Side-chain swaps in a nanobody against polyhydroxyalkanoic acid synthase

The target is a bacterial polyhydroxyalkanoic acid synthase, possibly just one domain of it: MNKPLTVTIPHQLGREEAKRRLVTGIGQARGYLETVASRIEEQWTGDRLDFHLVALAQAVSGRIDVLDDRVEMEVQLPWALGLLANKIKDRVQRQGTLMLEKKS

The starting nanobody, numbered sequentially along its chain, is: QVQLVETGGGLVQPGGSLRLSCTASGFTFGVSFDYWVRQAPGKGLEWLSEIFSLLALISYADSVKGRFTISRDNAKNTLYLQMNSLQPDDTAVYFCAKLETTLGEDPELSDYWGQGTQVTVSS

The predicted pose of the binder on its target:
């Protein structure tokens, strides 16, 4: 059993703009996820998103906190994905960094 | 065992489009990274694009960004590469690949490759 995957993505957008970009990106991701997931649940409480999804028989849950200068993400992966955890973390970090860049 | 087969290659004129398909047969359930790689004549392998099957994590090499689109149809267990605005430099053998974990008590990484499909861009 591995500890939750943690990702921190610094940004210079301010909390409101960072959240707006995350909402847009999550909407795009949901379109894809509906093709692979049997269940998608997401709930914003202020600047925190809690999520739970079941796709390809794997349950993934976590949360995203939007802060003034960074986004903090905590993801509970199934143990079967442990061998891919570092690759998943790297790809999430990269995609998040690109999404939250002030300019391209 | 999983076997990957690419189709959709062929001869196309500059500026044209092709859609490559990569179908997995003998598929076992698993979460994977799927990707396209090409090898031009006399050159090494060039990674082109990647998609993570569980999340919308998609990446492209700078050389194809904006022209190529990776996608996956999970019901058909098929990976696609839509290639637009093709140029002679895109001439290569195109391979699909899959990196996945097995399910069970002792998960293992498995790396699968197709046999490749030829794409030729020429007048």
């Amino acid at each position: 059993m591995n500890k939750p995957l943690t990702v921190t993505i610094p940004h210079q957008l301010g909390r409101e703009e960072a959240k707006r970009r995350l909402v847009t990106g999550i909407g795009q991701a949901r379109g894809y996820l509906e093709t692979v997931a049997s269940r998608i649940e997401e709930q914003w409480t202020g600047d925190r998103l809690d999520f739970h999804l079941v796709a390809l028989a794997q349950a993934v849950s976590g949360r995203i906190d939007v802060l003034d200068d960074r986004v903090e993400m905590e993801v509970q992966l199934p143990w079967a994905l442990g061998l891919l955890a570092n690759k998943i973390k790297d790809r999430v970090q990269r995609q998040g960094t690109l999404m939250l860049e002030k300019k391209s | 065992q999983v076997q990957l087969v690419e189709t959709g290659g062929g001869l196309v004129q500059p500026g044209g489009s092709l859609r490559l398909s990569c179908t997995a047969s003998g598929f076992t359930f698993g979460v994977s990274f799927d990707y396209w790689v090409r090898q031009a004549p006399g050159k090494g392998l060039e990674w082109l694009s990647e998609i993570f099957s569980l999340l919308a994590l998609i990446s492209y090499a700078d050389s194809v960004k904006g022209r190529f689109t990776i996608s996956r149809d999970n019901a058909k267990n098929t990976l696609y590469l839509q290639m637009n605005s093709l140029q002679p430099d895109d001439t290569a053998v195109y391979f699909c690949a899959k990196l996945e974990t097995t399910l069970g008590e002792d998960p293992e990484l498995s790396d699968y490759w197709g046999q490749g499909t030829q794409v030729t861009v020429s007048s």

Every structure and effect described here comes from computer prediction, not measurement.

What happens with Phe33Gln, Leu99Val, Glu105Phe and Glu108Tyr together? The binder's Phe33, in CDR1, rests against the target's helical Leu84, Lys87, Ile88 and Arg91. In CDR3, Leu99 meets target Leu84 and Lys87, while the two glutamates graze target Trp79 and Leu83, respectively.

Prediction: Computed binding goes down sharply, and the candidate has no reliable placement. Losing nonpolar bulk against the helix is a plausible cause, but the four swaps cannot be separated.

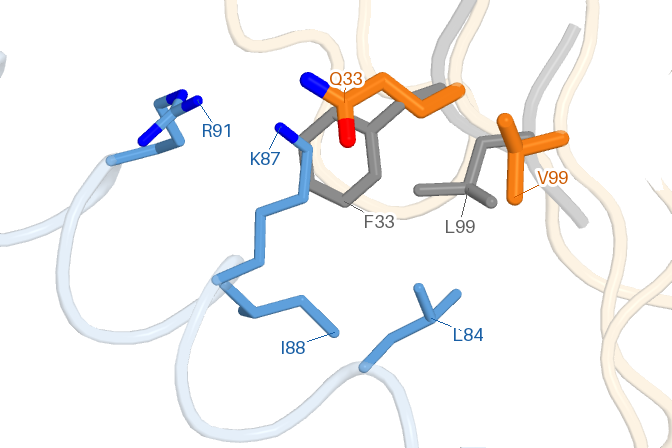
Phe33Gln and Leu99Val, with old side chains gray, new ones orange, and target Leu84, Lys87, Ile88 and Arg91 blue. Each close-up shows one of several predicted models, with close polar atoms joined by dashes; a bond that most other predictions lack is treated as absent in the text.

What does Leu109Phe do on its own? This CDR3 leucine lies against the target's Leu83 and Leu84.

Prediction: The modelled interaction gets much weaker, leaving no trustworthy contacts to inspect. Both side chains are hydrophobic, so shape probably matters: a broad, rigid ring may not fit where leucine does.

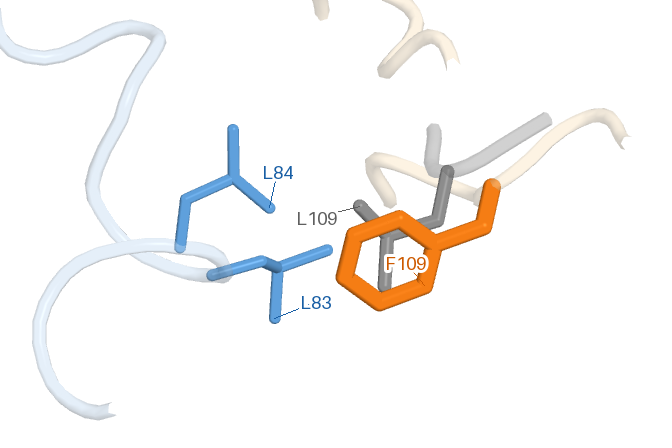
Leu109Phe beside target Leu83 and Leu84.

How about Glu50Ala with Leu99Tyr? Glu50, in CDR2, forms salt bridges with the target's Lys87 and Arg91, and the binder's Leu99 touches target Leu84 and Lys87.

Prediction: Predicted affinity is far lower, and the binding position becomes uncertain. Alanine cannot pair with those positive charges, and tyrosine may crowd the helix. Either could be responsible.

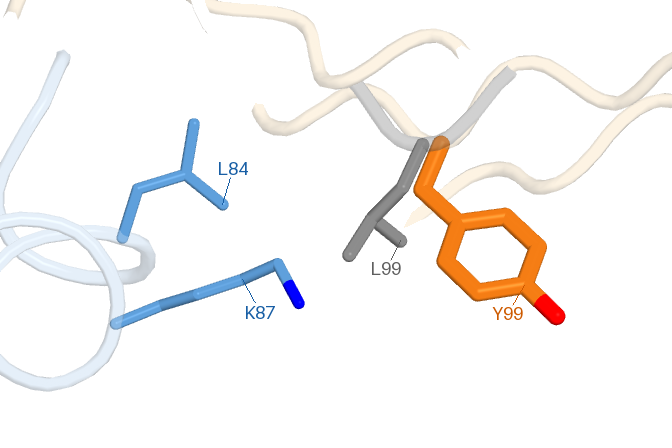
Leu99Tyr near target Leu84 and Lys87.

What follows from Ala56Gln? The small CDR2 alanine sits against Tyr32 on another target helix.

Prediction: This swap is expected to hurt badly. No dependable arrangement emerges, perhaps because a long polar side chain cannot settle into a space suited to a methyl group.

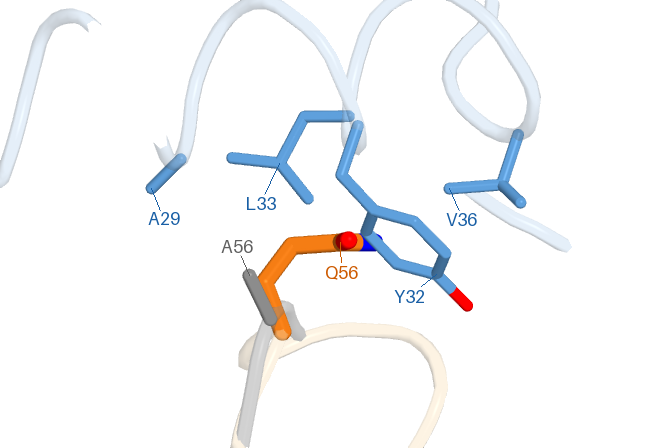
Ala56Gln among target Ala29, Tyr32, Leu33 and Val36.

What if Phe29Met, Val31Trp and Phe33Ile in CDR1 accompany Ala56Leu? The binder's Phe29 brushes target Leu56, and its Val31 contacts target Leu81. Its Phe33 covers the helix around target Ile88, and its Ala56 meets target Tyr32.

Prediction: The predicted effect is strongly negative, with no credible binding geometry. Extra bulk at 31 or 56 and the missing ring at 33 are all possible causes.

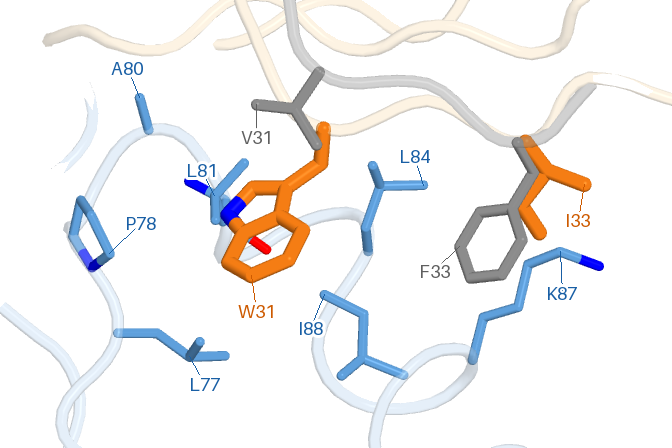
Val31Trp and Phe33Ile with target residues including Leu81, Leu84 and Ile88.

What does Asp111Tyr change? This CDR3 aspartate has no consistent contact with the target.

Prediction: Computed binding goes up, and the candidate becomes the current lead. Tyr111 makes no consistent contact either, although the binder's framework Asn74 gains a hydrogen bond to target Tyr32. The effect may be indirect, since contacts at the swapped position do not explain it.

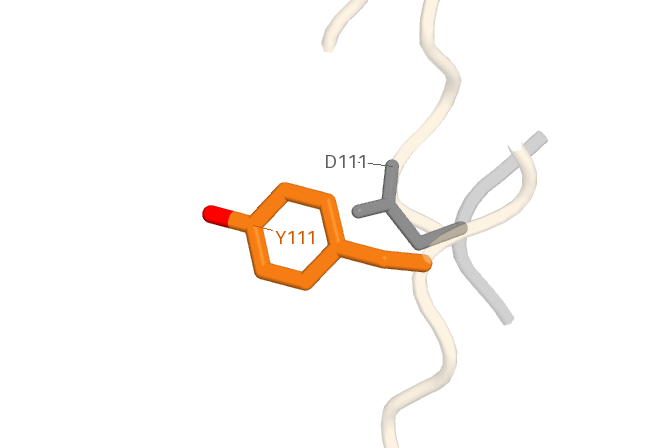
Asp111Tyr, with no target residue close enough to draw.

How does Phe33Met alone affect the current lead? It replaces the ring lying against target Leu84, Lys87, Ile88 and Arg91.

Prediction: Predicted affinity is much lower, and the nanobody cannot be placed with confidence. Methionine is also hydrophobic, which suggests that this patch needs the flat, rigid surface of phenylalanine.

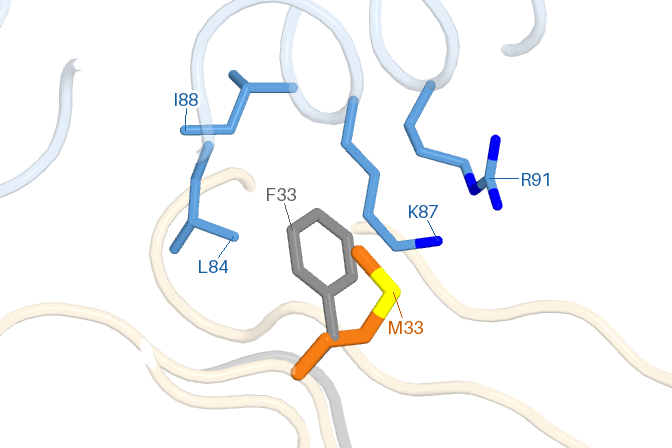
Phe33Met against target Leu84, Lys87, Ile88 and Arg91.

What about Phe29Ile, Val31Ile, Phe33Arg and Tyr35Glu, all in CDR1? In the current lead, Phe29 contacts target Gln58, Ala80 and Leu81, and Val31 contacts target Leu56 and Leu81. Phe33 keeps its helical patch, while Tyr35 hydrogen-bonds to target Lys87.

Prediction: The modelled interaction gets far weaker, with no settled geometry. Arginine at 33 would bring positive charge close to target Lys87 and Arg91, though the other swaps may contribute.

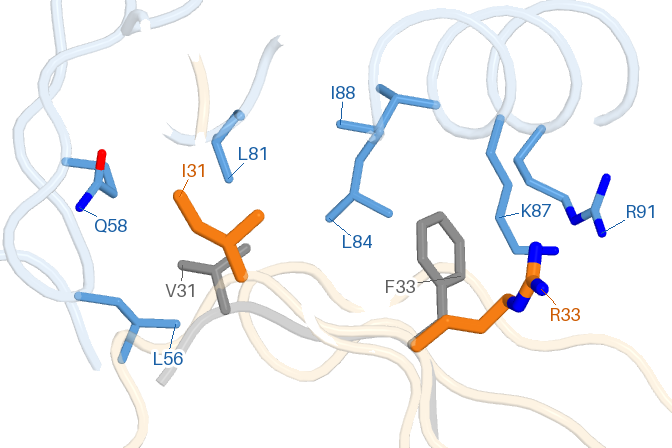
Phe33Arg and Val31Ile with target residues including Leu56, Leu81, Lys87 and Arg91.

Where does Leu54Tyr take the design? This CDR2 leucine nestles against the target's Ala55 and Leu56, where a strand runs into a loop.

Prediction: Computed binding drops steeply, and the new contacts are too uncertain to read. Tyrosine may be too large here, or its hydroxyl may lack a partner in nonpolar surroundings.

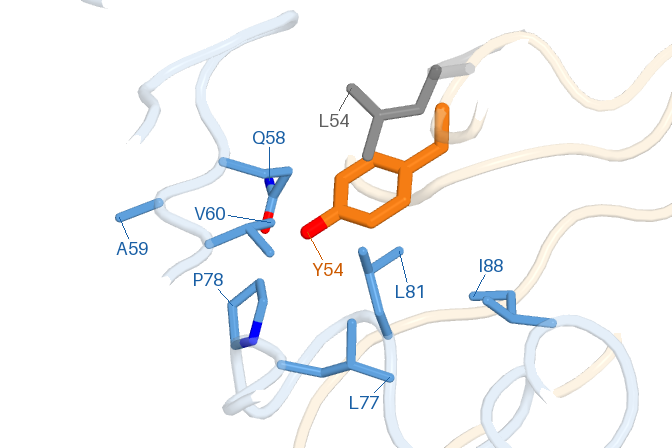
Leu54Tyr with target residues including Gln58, Val60, Leu77 and Leu81.

What comes of Phe29Ser with Thr102Ser? The binder's Phe29 leans on target Gln58, Ala80 and Leu81, whereas Thr102 in CDR3 has no regular partner.

Prediction: The pair is expected to hurt severely, and no convincing complex forms. Serine at 29 may give up packing against the target or within the loop, but neither swap is tested alone.

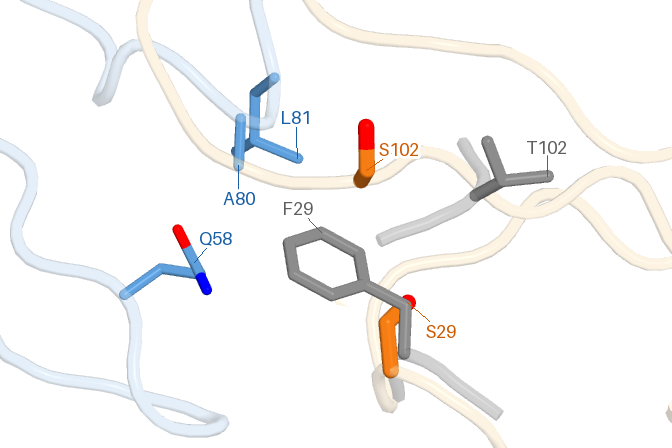
Phe29Ser and Thr102Ser, shown with target Gln58, Ala80 and Leu81.

How do Ser53Leu and Leu99Asp fare together? Ser53, in CDR2, has a backbone hydrogen bond with target Tyr32, and the binder's Leu99 rests on target Leu84 and Lys87.

Prediction: Predicted affinity is higher, so both swaps join Asp111Tyr in the current lead. Leu53 now contacts target Val36, and Asp99 forms a salt bridge with target Lys87. The binder's Leu54 also reaches target Gln58 and Val60. In exchange, its Glu50 loses the bridge to Lys87, and its Asn74 and Thr101 lose hydrogen bonds. The added packing and new charge pair probably outweigh those losses, though their shares are unknown.

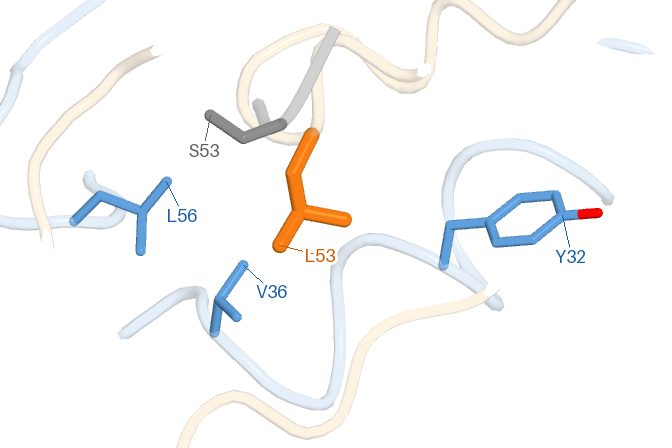
Ser53Leu beside target Tyr32, Val36 and Leu56.

What does Phe29Ile do by itself? In the current lead, Phe29 no longer has a stable target contact.

Prediction: Computed binding is essentially unchanged, and the swap is not kept. Ile29 also lacks a stable partner, while contacts elsewhere are both gained and lost. The ring seems dispensable in this setting.

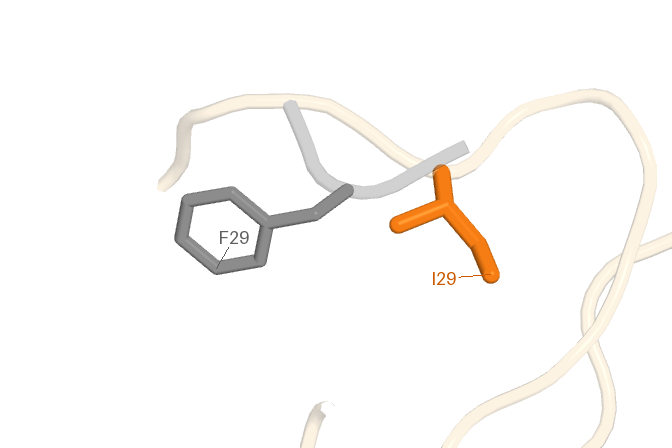
Phe29Ile, with no target residue near enough to show.

And Leu57Gln? This CDR2 leucine lies along the target's helical Arg91 and Val92.

Prediction: The predicted effect is large and negative, with no reliable fit to the target. A polar amide is probably a poor match for valine and the hydrocarbon stretch of arginine.

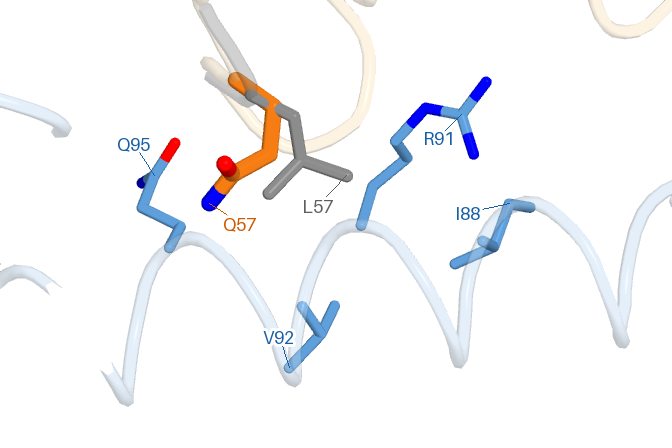
Leu57Gln near target Ile88, Arg91, Val92 and Gln95.

What happens when Ala56Asn is paired with Leu57Trp? The binder's Ala56 now touches target Ala29 and Tyr32 and has a backbone hydrogen bond with target Gln95. Its Leu57 still meets target Arg91 and Val92.

Prediction: Predicted affinity is far lower, and the candidate's position is unresolved. Both side chains grow, so crowding against the helices is a reasonable guess.

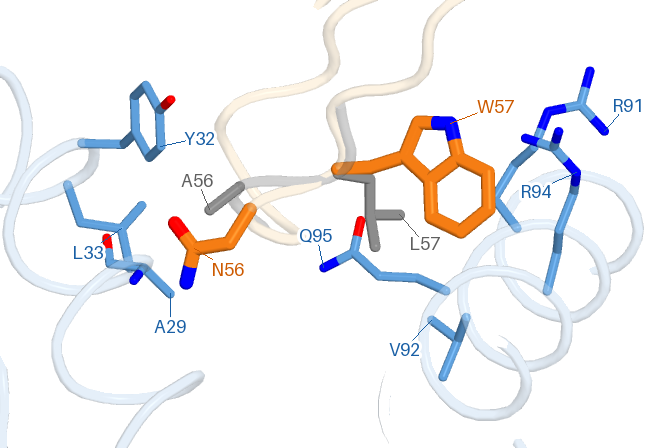
Ala56Asn and Leu57Trp with target residues including Ala29, Tyr32, Arg91 and Val92.

What is the effect of Val31Ile, Ala56Gly, Leu103Arg and Tyr111Asp? The binder's Val31 touches target Leu56, Gln58 and Leu81, and its Ala56 has the contacts just described. In CDR3, Leu103 has no regular partner, while Tyr111 now hydrogen-bonds to target Lys87.

Prediction: The modelled interaction gets weaker, so the current lead stays. Ile31 keeps the same partners, but Gly56 only skims target Tyr32 and Leu33, and neither Arg103 nor Asp111 holds a contact. The losses at 56 and 111 are the likeliest causes.

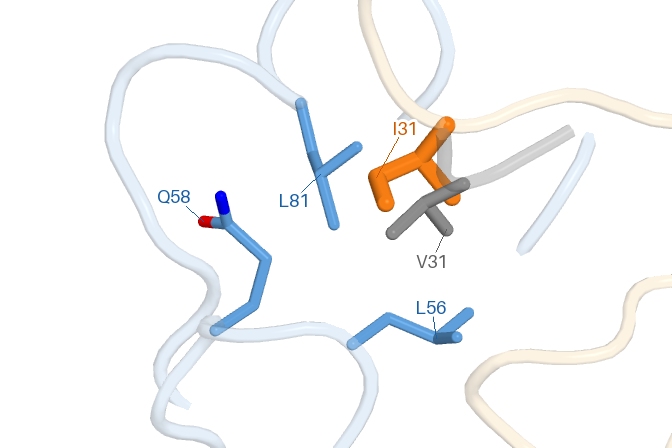
Val31Ile against target Leu56, Gln58 and Leu81.

How does a candidate with Phe29Leu, Gly30Ser, Thr101Val and Glu105Asp compare? Thr101, in CDR3, sits on target Leu83 and Leu84, and the other three have no lasting target contact.

Prediction: The modelled interaction gets stronger, making this the current lead. Val101 covers target Ala80 as well as both leucines. Leu29 grazes target Ala57, Asp105 grazes target Trp79, and Ser30 has no steady partner. The binder's Pro107 gains contact with target Trp79 and Ala80, though its Tyr111 loses the hydrogen bond. Trading threonine's hydroxyl for a methyl plausibly suits this nonpolar patch, but the gain belongs to the group.

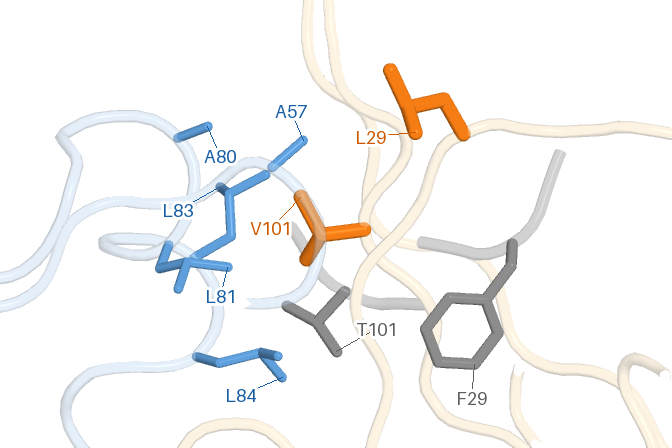
Thr101Val and Phe29Leu with target Ala57, Ala80, Leu81, Leu83 and Leu84.

What if Leu29Phe and Asp99Leu restore two starting residues? The binder's Leu29 lightly touches target Ala57, and its Asp99 pairs with target Lys87.

Prediction: Computed binding goes down, and neither swap is kept. Phe29 only brushes target Leu56 and Ala57. Leu99 again rests on target Leu84 and Lys87, and the binder's Glu50 regains its bridge to that lysine, while its Val101 loses target Leu83. Aspartate may be the better partner at 99, although position 29 changes too.

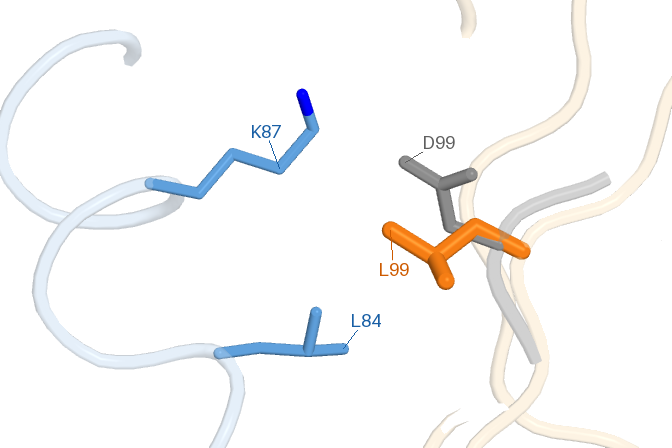
Asp99Leu beside target Leu84 and Lys87.

The best design overall carries Phe29Leu, Gly30Ser, Ser53Leu, Leu99Asp, Thr101Val, Glu105Asp and Asp111Tyr. Its predicted affinity is far higher than the starting nanobody's, and its interface is modelled with moderate confidence.

Its sequence is: QVQLVETGGGLVQPGGSLRLSCTASGFTLSVSFDYWVRQAPGKGLEWLSEIFLLLALISYADSVKGRFTISRDNAKNTLYLQMNSLQPDDTAVYFCAKDEVTLGDDPELSYYWGQGTQVTVSS

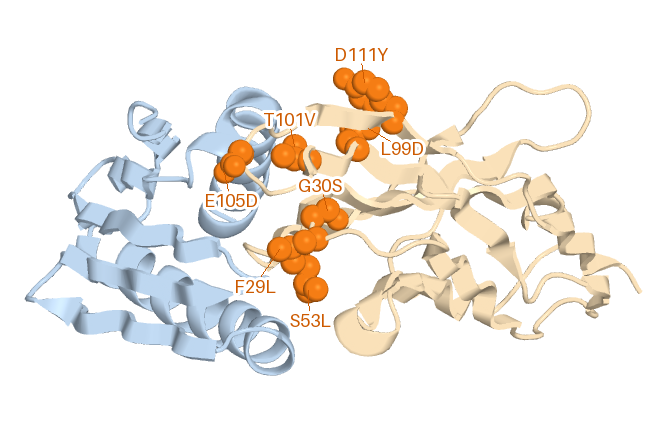
The whole final complex, with the target pale blue, the binder pale orange, and side chains that differ from the start as orange spheres.

Against this target, the predictions favor closely fitted nonpolar side chains with acidic partners for the target's Lys87 and Arg91. Phe33 supplies a flat ring against the helix bearing those residues. Around it, the binder's Asp99 and Tyr35 engage the lysine, and its Glu50 pairs with the arginine.

In CDR2, the predictions favor leucine at 54 for target Ala55 and Val60, leucine at 57 for target Val92, and a small alanine at 56 beside target Ala29 and Leu33. In CDR3, they favor leucine at 109 against target Leu83 and Leu84. The binder's Leu53 and Val101 extend the nonpolar contact, though they and Asp99 are supported only by combined swaps.

The changes predicted to be worth avoiding are removing the ring at 33, putting aromatic bulk at 54 or 109, enlarging 56, and making 57 polar. Hydrophobicity alone appears insufficient, since even Phe33Met and Leu109Phe sharply lower computed binding.